Designing a nanobody against ribosomal protein uS17

The target is small ribosomal subunit protein uS17 from the Patescibacteria group: MSKVSTAATTEQPKIGGRQFNGTVVSDKNDKTIVVKVESIKQHPKYHKRYTVSRRFKVHDEKNEYHVGDKVVFVECRPLSRDKRWRVSHKI

The starting nanobody, numbered sequentially along its chain: QVQLVESGGGLVQAGDSLRLSCAASGRYAVLYNMAWFRQAPGKEREFVAAINLNDGKTYYADSVRGRFTISKDNAKNTVNLRMNSLKSEDTAIYYCAAIWTIIDYGGEYADEYDYWGQGTQVTVSS

Predicted structure:
Amino acid sequence: MSKVSTAATTEQPKIGGRQFNGTVVSDKNDKTIVVKVESIKQHPKYHKRYTVSRRFKVHDEKNEYHVGDKVVFVECRPLSRDKRWRVSHKI
Amino acid sequence: QVQLVESGGGLVQAGDSLRLSCAASGRYAVLYNMAWFRQAPGKEREFVAAINLNDGKTYYADSVRGRFTISKDNAKNTVNLRMNSLKSEDTAIYYCAAIWTIIDYGGEYADEYDYWGQGTQVTVSS
């Protein structure tokens, strides 16, 4: 079974090691932060633009990032069932 | 700050091809969307092409669809615009634009982009 995520007409392979940037919204748990990533979307019929957000559990080995920090985080091998992201750096 | 530098502009004849490049320097964050806009003398700036750097999806203005190709060069961290079958009406200053907010529909609205290059002149003689 192949997993091909494509809407493109040409070669558009998913590149491993995806990165995101977002804002830390929780630092309550040991070695784990929650980071919010926002997107701008457009309604397909009415063309009104709107913002949606997604939250990621991100590994913070040294507990050095706190609510309000803007960070870049990267995909990594799963550290646990729910955690496949680690913080790269603060912006 | 993100700084964008365009290159590859010049004078060519109708029917020729040209390749523009946009390099981002001083990056502190992941750029999600990059686009090319152009402005001919006396005209409004118009959308040319956009790429979502997260998923690789591309979008084109109708006037360039099938002739221009926007692509990402992962090794050089650049976005390129390959322009084939150039016409005199393609003459313009081409601007690279970027943003680190995800734009999940097309990226054709200039007011959504925070970072802009200085532009590169493309002139197509008949």

All structures and changes in binding described here are computed, not measured.

1. Q: The starting nanobody is the first baseline, and it has no reliably placed complex, so its residues have no assignable contacts. Is phenylalanine in place of Tyr28, in CDR1, predicted to hurt binding? A: No, predicted binding is essentially unchanged. Removing the ring's hydroxyl leaves the placement just as uncertain, and the baseline stays.

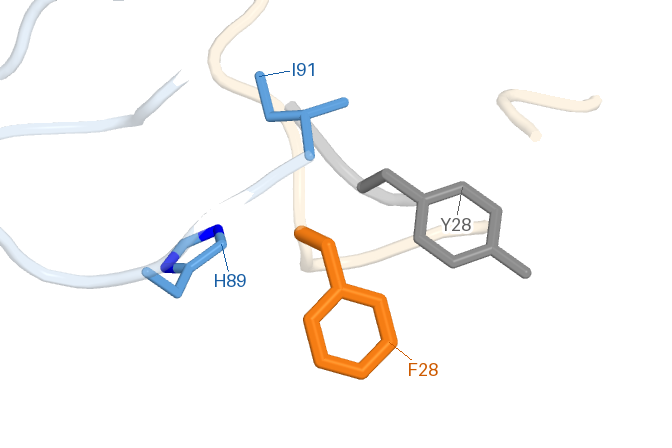
Phenylalanine in place of Tyr28 near target His89 and Ile91, with the old side chain gray, the new one orange and target residues blue. Only one of the repeated predictions is pictured each time, with dashes for its possible hydrogen bonds; the text goes by what most predictions agree on, which may be fewer bonds.

2. Q: Tyr105, in the nanobody's CDR3, also has no known partner. What's the likely effect of aspartate in its place? A: Likely a loss in binding, so the mutation is dropped. With neither design placed convincingly, no contact explains the loss, though the position may dislike a charge.

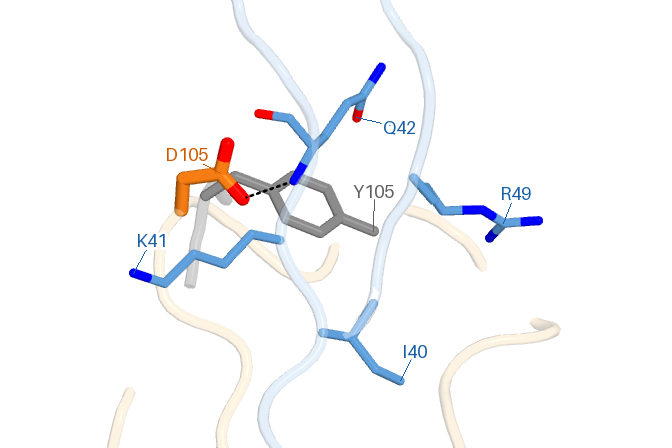
Aspartate in place of Tyr105, with target Ile40, Lys41, Gln42 and Arg49.

3. Q: Statement: threonine in place of the nanobody's Tyr28, which has no established contact, would impair recognition of the target. True? A: Not true; recognition is predicted to improve, and this variant becomes the baseline. A well-defined complex emerges, in which the backbone of Thr28 hydrogen-bonds to target His89. Since phenylalanine made no difference, shedding the bulky ring may be what lets CDR1 approach.

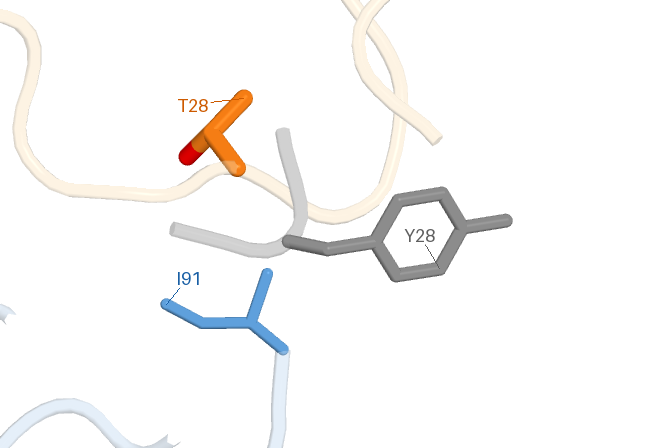
Threonine in place of Tyr28, beside target Ile91.

4. Q: Asn33, in CDR1, makes no lasting contact with the target. Is the variant with alanine in its place predicted to bind more tightly than the baseline? A: No, less tightly, and Asn33 stays. The modelled placement becomes uncertain. Target contacts do not explain this; the asparagine may help support the nanobody's own loops.

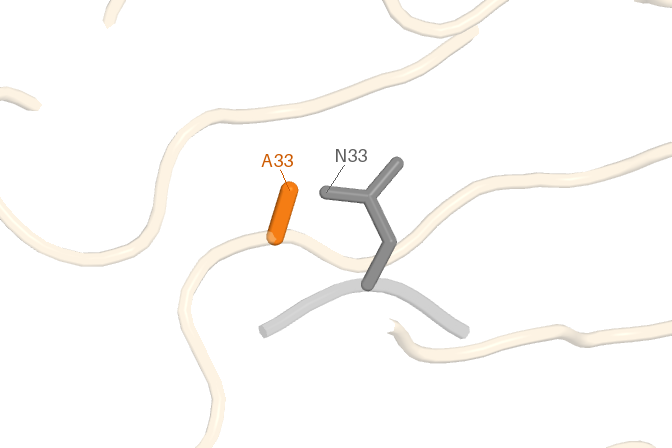
Alanine in place of Asn33, with no target residue close enough to draw.

5. Q: This variant has tyrosine in place of Thr28, valine in place of Ala29, isoleucine in place of Leu31 and threonine in place of Ile102. In the baseline, Thr28 bonds to target His89, Ala29 grazes Asn21, Val72 and Ile91, and Leu31 has no consistent partner. Ile102, in CDR3, rests on target Phe20 and Ser39 and pairs its backbone with that of Ile40. Do these mutations hurt predicted binding? A: Yes, they do, and the set is discarded. The complex is no longer well defined. Restoring Tyr28 undoes the earlier gain's mutation and is a plausible cause, but the other three may contribute.

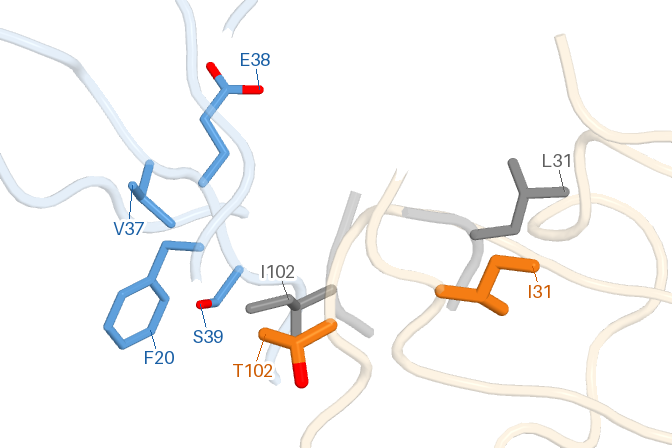
Threonine in place of Ile102 and isoleucine in place of Leu31, with target Phe20, Val37, Glu38 and Ser39.

6. Q: In CDR3, Trp100 lies against target Asn21, Lys70 and Ile91, and Ile102 against Phe20 and Ser39. Asp104 forms a salt bridge with target Lys41 and hydrogen-bonds to the backbones of Ile40 and Gln42, while Tyr109 bonds to Gln42 and leans on Arg49. What's the likely effect of phenylalanine in place of Trp100, valine in place of Ile102, glutamate in place of Asp104 and glycine in place of Tyr109? A: Likely a large loss in binding, so none is kept. No dependable placement remains. Three contacting side chains shrink at once, which probably costs packing, but no single mutation can be blamed.

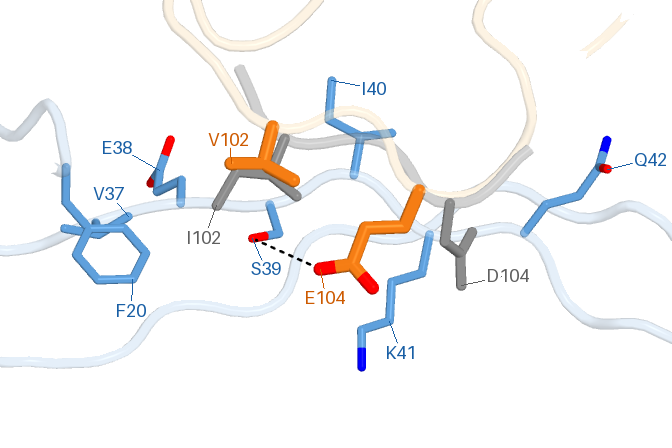
Valine in place of Ile102 and glutamate in place of Asp104, with target Phe20 and Val37 through Gln42.

7. Q: The nanobody's Ile102 packs against target Phe20 and Ser39, and Ile103 brushes Ile40. Tyr105 covers target Ile40, Lys41, Gln42 and Arg49, and Asp111 forms a salt bridge with Arg49. Statement: glycine in place of Ile102, lysine in place of Ile103, leucine in place of Tyr105 and asparagine in place of Asp111 would impair recognition. True? A: True, predicted recognition is severely impaired, and the baseline stands. The nanobody has no clear position on the target. Losing the Ile102 side chain and making the loop more positive beside a basic surface are both plausible causes, which this variant cannot separate.

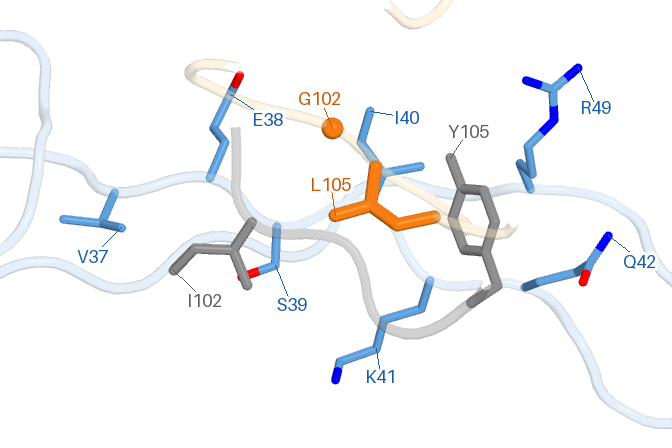
Leucine in place of Tyr105 and glycine in place of Ile102, overlaid on the baseline pose with target Val37 through Gln42 and Arg49.

8. Q: Tyr32, in CDR1, hydrogen-bonds to the backbone of target Gln19, while the nanobody's Asp104, Tyr105 and Tyr109 share the patch around target Lys41, Gln42 and Arg49. With asparagine in place of Tyr32, glutamate in place of Asp104, arginine in place of Tyr105 and phenylalanine in place of Tyr109, is the variant expected to bind more tightly than the baseline? A: No, far less tightly, and it is set aside. Its contacts cannot be read reliably. Arg105 may be repelled by target Lys41 and Arg49, and two tyrosine hydroxyls disappear as well.

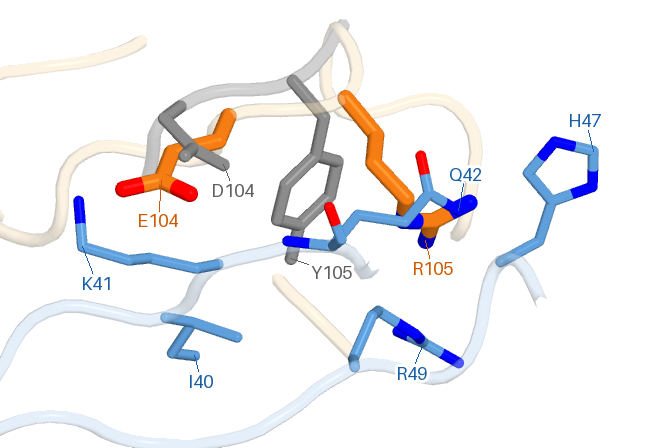
Glutamate in place of Asp104 and arginine in place of Tyr105, overlaid on the baseline pose with target Ile40, Lys41, Gln42, His47 and Arg49.

9. Q: The nanobody's Asp104 pairs its charge with target Lys41 and bonds to the backbones of Ile40 and Gln42. Does glycine in its place, with nothing else changed, hurt predicted binding? A: Yes, greatly, so Asp104 stays. The model no longer settles on a complex. Glycine removes the acidic side chain that lies against Lys41, and its flexibility probably also loosens the backbone that pairs with the target's strand.

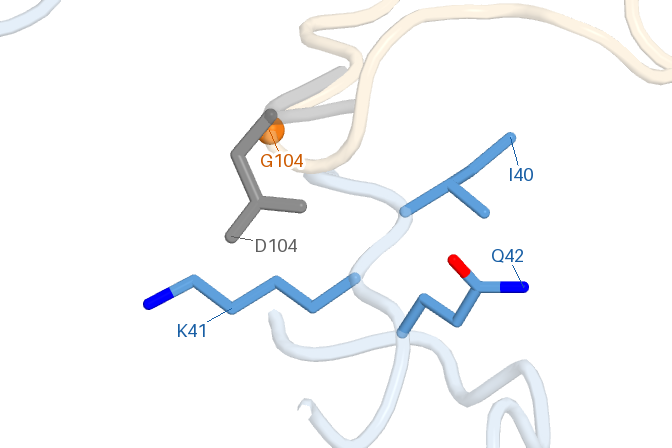
Glycine in place of Asp104, with target Ile40, Lys41 and Gln42.

10. Q: The nanobody's Trp100 packs against target Asn21, Lys70 and Ile91, and its backbone bonds to Asn21. What's the likely effect of phenylalanine in its place, this time alone? A: Likely no real change in binding, and the baseline keeps Trp100. Phe100 retains the backbone bond but not the packing, and the nanobody shifts. Its Tyr32 gains a bond to the backbone of target Asn21 and its Glu112 meets Ile40, while Asp104 loses its bond to Gln42. These gains and losses may roughly cancel.

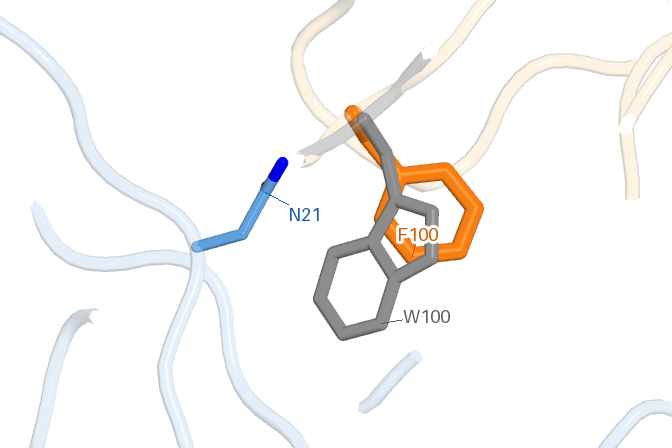
Phenylalanine in place of Trp100 beside target Asn21, with the previous nanobody overlaid on the new pose.

11. Q: In the baseline, Tyr32 bonds to target Gln19, Ile103 skims Ile40, and Asp104 and Asp111 form salt bridges with Lys41 and Arg49, respectively. Statement: isoleucine in place of Tyr32, threonine in place of Ile103, asparagine in place of Asp104 and tyrosine in place of Asp111 would impair recognition. True? A: True, the prediction is much poorer recognition, and all four are dropped. The placement becomes unreliable. Removing both acids from beside positive target residues is a reasonable suspect, though the other mutations may matter too.

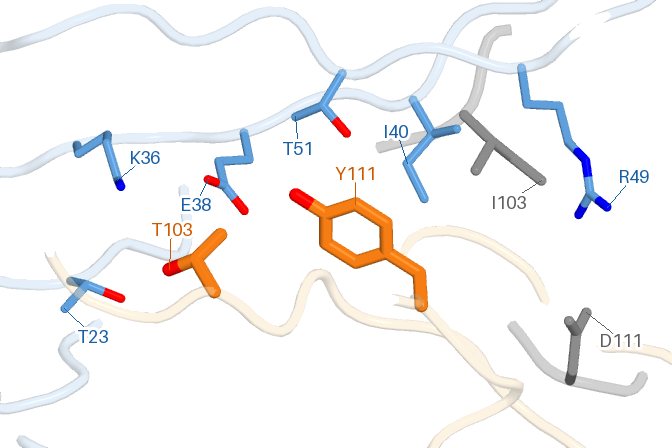
Tyrosine in place of Asp111 and threonine in place of Ile103, overlaid on the baseline pose with target residues including Glu38, Ile40 and Arg49.

12. Q: The nanobody's Tyr105 lies across target Ile40, Lys41, Gln42 and Arg49. Is the variant with glutamate in its place predicted to bind more tightly than the baseline? A: No, less tightly, so it is not kept. No trustworthy complex forms. An acid might seem suited to lysine and arginine neighbours, but their long stems and Ile40 offer a nonpolar surface that a carboxylate probably covers poorly.

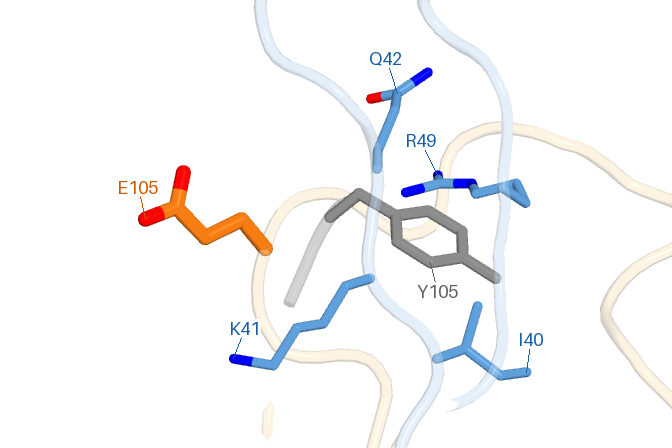
Glutamate in place of Tyr105, with target Ile40, Lys41, Gln42 and Arg49.

13. Q: Does lysine in place of Tyr105, facing the same target patch, hurt predicted binding? A: Yes, it hurts binding in the model, and the baseline is unchanged. The placement is again uncertain. Aspartate, glutamate and lysine have each done worse here, which suggests that the position disfavors charge of either sign.

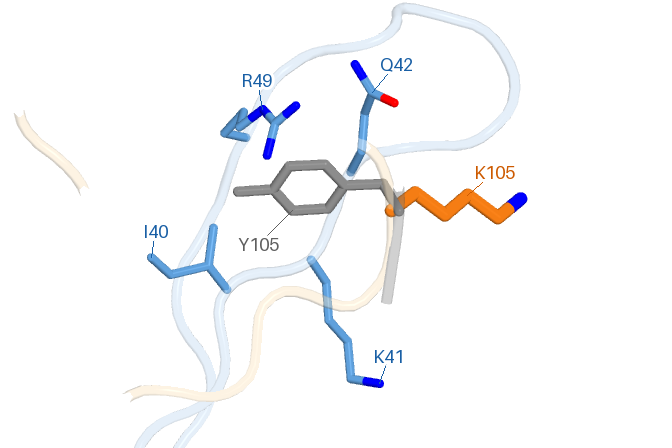
Lysine in place of Tyr105, with target Ile40, Lys41, Gln42 and Arg49.

14. Q: The nanobody's Ala29 only grazes target Asn21, Val72 and Ile91. Thr58 in CDR2 and Ile99 in CDR3 have no regular contact, and Asp104 engages target Ile40, Lys41 and Gln42. What's the likely effect of valine in place of Ala29, proline in place of Thr58, proline in place of Ile99 and glutamate in place of Asp104? A: Likely a large gain in binding, and all four enter the baseline. Val29 packs against target Ile91, Pro99 lightly touches Asn21, and Pro58 stays out of contact. Glu104 keeps the backbone pairing with target Ile40, bonds to Ser39 and rests on Ser39 and Lys41, without the salt bridge. The nanobody's Val30 and Tyr32 gain contacts with target Phe20 and Asn21, respectively, while Tyr109 loses its bond to Gln42. Closer CDR1 packing and loops stiffened by proline could explain the gain, but the credit belongs to the group.

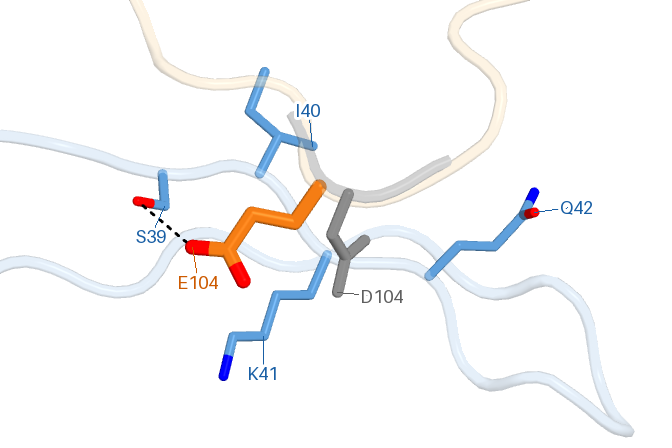
Glutamate in place of Asp104, with target Ser39, Ile40, Lys41 and Gln42.

15. Q: The nanobody's Glu104 now contacts target Ser39, Ile40 and Lys41. Statement: aspartate in place of Glu104 would impair recognition. True? A: Not true; predicted recognition stays steady, and Glu104 remains. Asp104 gives up the Ser39 contacts, regains the Lys41 salt bridge and keeps the Ile40 backbone pairing. Either acid seems to serve, so the previous gain probably comes from among the other three mutations.

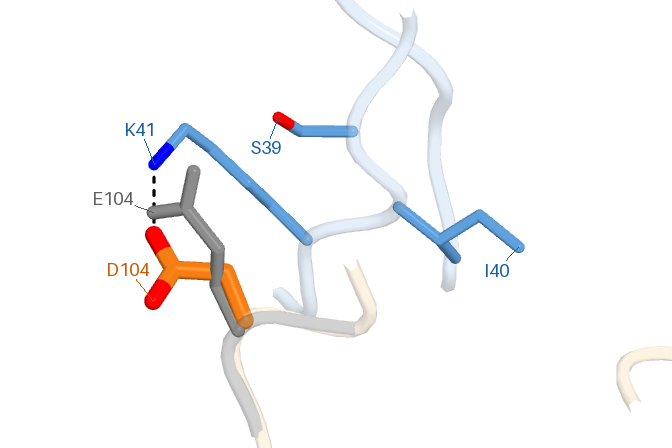
Aspartate in place of Glu104, with target Ser39, Ile40 and Lys41.

16. Q: The nanobody's Asp111 forms a salt bridge with target Arg49. With only tyrosine in its place, is the variant expected to bind more tightly than the baseline? A: No, much less tightly, and Asp111 is retained. The complex loses its definition. The mutation removes a negative charge near Arg49 and adds a large ring, and either could unsettle this end of CDR3.

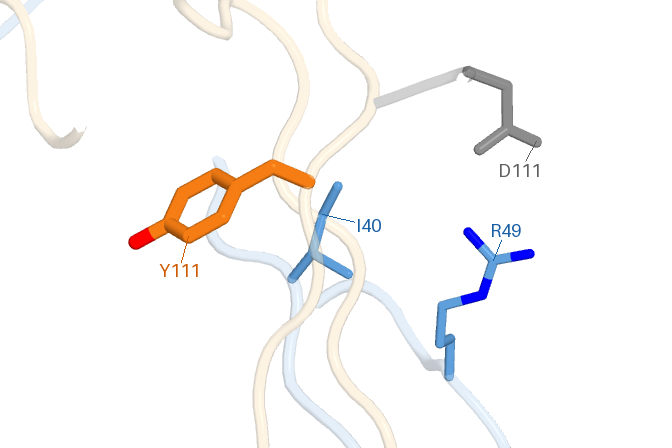
Tyrosine in place of Asp111, overlaid on the baseline pose with target Ile40 and Arg49.

17. Q: The nanobody's Val29 rests on target Ile91, Glu104 and Tyr105 span Ser39 through Gln42, and both Tyr105 and Tyr109 lean on Arg49. Do glutamine in place of Val29, aspartate in place of Glu104, aspartate in place of Tyr105 and lysine in place of Tyr109 hurt predicted binding? A: Yes, badly, and none is carried forward. No convincing placement survives. Asp104 was harmless alone, so suspicion falls on the others: a polar group against target Ile91, a charge at 105 and a positive side chain beside target Arg49.

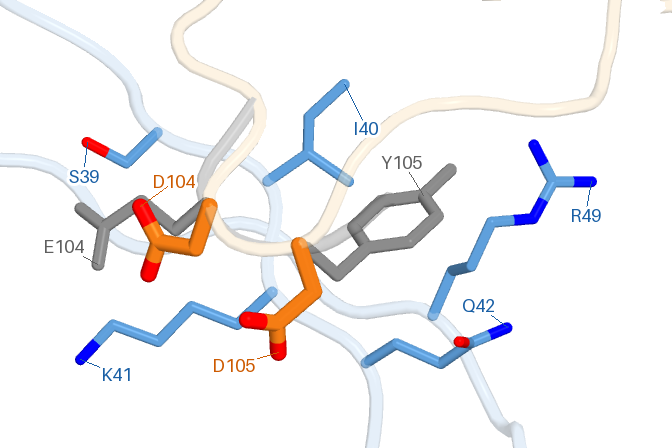
Aspartate in place of both Tyr105 and Glu104, overlaid on the baseline pose with target Ser39 through Gln42 and Arg49.

18. Q: The nanobody's Tyr105 still covers target Ile40, Lys41, Gln42 and Arg49. What's the likely effect of leucine in its place, on its own? A: Likely a gain in binding, and this variant becomes the baseline. Leu105 packs against target Gln42, and its backbone hydrogen-bonds to Arg49. Elsewhere, Glu104 loses its bond to target Ser39, and Arg49 loses the salt bridge from Asp111 and the packing from Glu112. A contact tally would not explain the gain; a compact, uncharged side chain may simply seat the loop better. Leucine also appeared in variant 7, where the accompanying mutations or the earlier baseline presumably account for the different result.

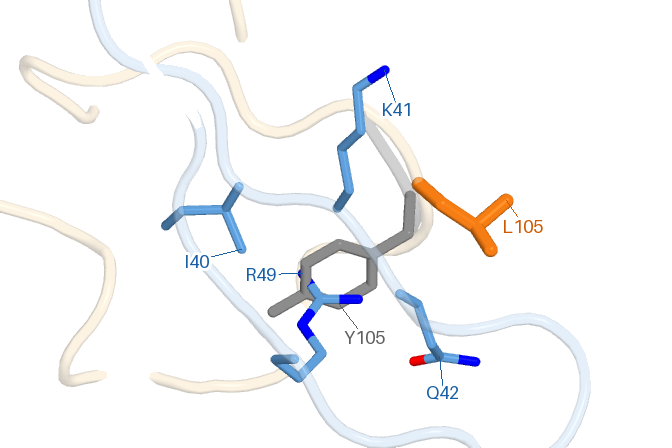
Leucine in place of Tyr105, with target Ile40, Lys41, Gln42 and Arg49.

The best design overall carries Thr28, Val29, Pro58, Pro99, Glu104 and Leu105. It has a confidently modelled interface and is predicted to bind far better than the start: QVQLVESGGGLVQAGDSLRLSCAASGRTVVLYNMAWFRQAPGKEREFVAAINLNDGKPYYADSVRGRFTISKDNAKNTVNLRMNSLKSEDTAIYYCAAPWTIIELGGEYADEYDYWGQGTQVTVSS

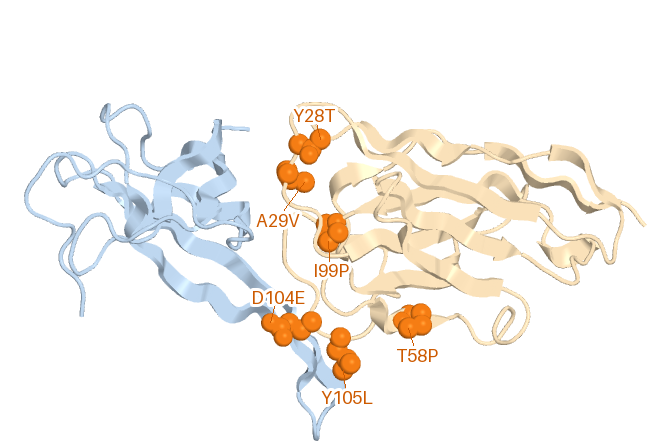
The final complex, with the target pale blue, the nanobody pale orange and the side chains that differ from the start as orange spheres.

The predictions favor a binder that lies along the target's strands, combining backbone hydrogen bonds with close packing. In CDR1, they favor small threonine over an aromatic ring at 28, whose backbone meets target His89. Nonpolar Val29 rests on target Ile91, while Val30 and Tyr32 cover Phe20 and Asn21. Position 100 reaches target Asn21 from CDR3 and accepts tryptophan or phenylalanine.

Further along CDR3, Ile102 packs against target Phe20 and Ser39, and the backbones of residues 102 and 104 pair with the strand bearing Glu38 and Ile40. The predictions favor either acid at 104, beside target Lys41, and an uncharged, hydrophobic residue at 105, with leucine ahead of tyrosine. Tyr109 packs against target Arg49, and Glu112 supplies the final salt bridge to it. Asn33 and Asp111 are worth keeping even without a direct contact in evidence, as are the prolines at 58 and 99, whose separate contributions are untested. The predictions argue against glycine at 104, either charge at 105, tyrosine at 111, alanine at 33 and stripping several CDR3 contacts at once.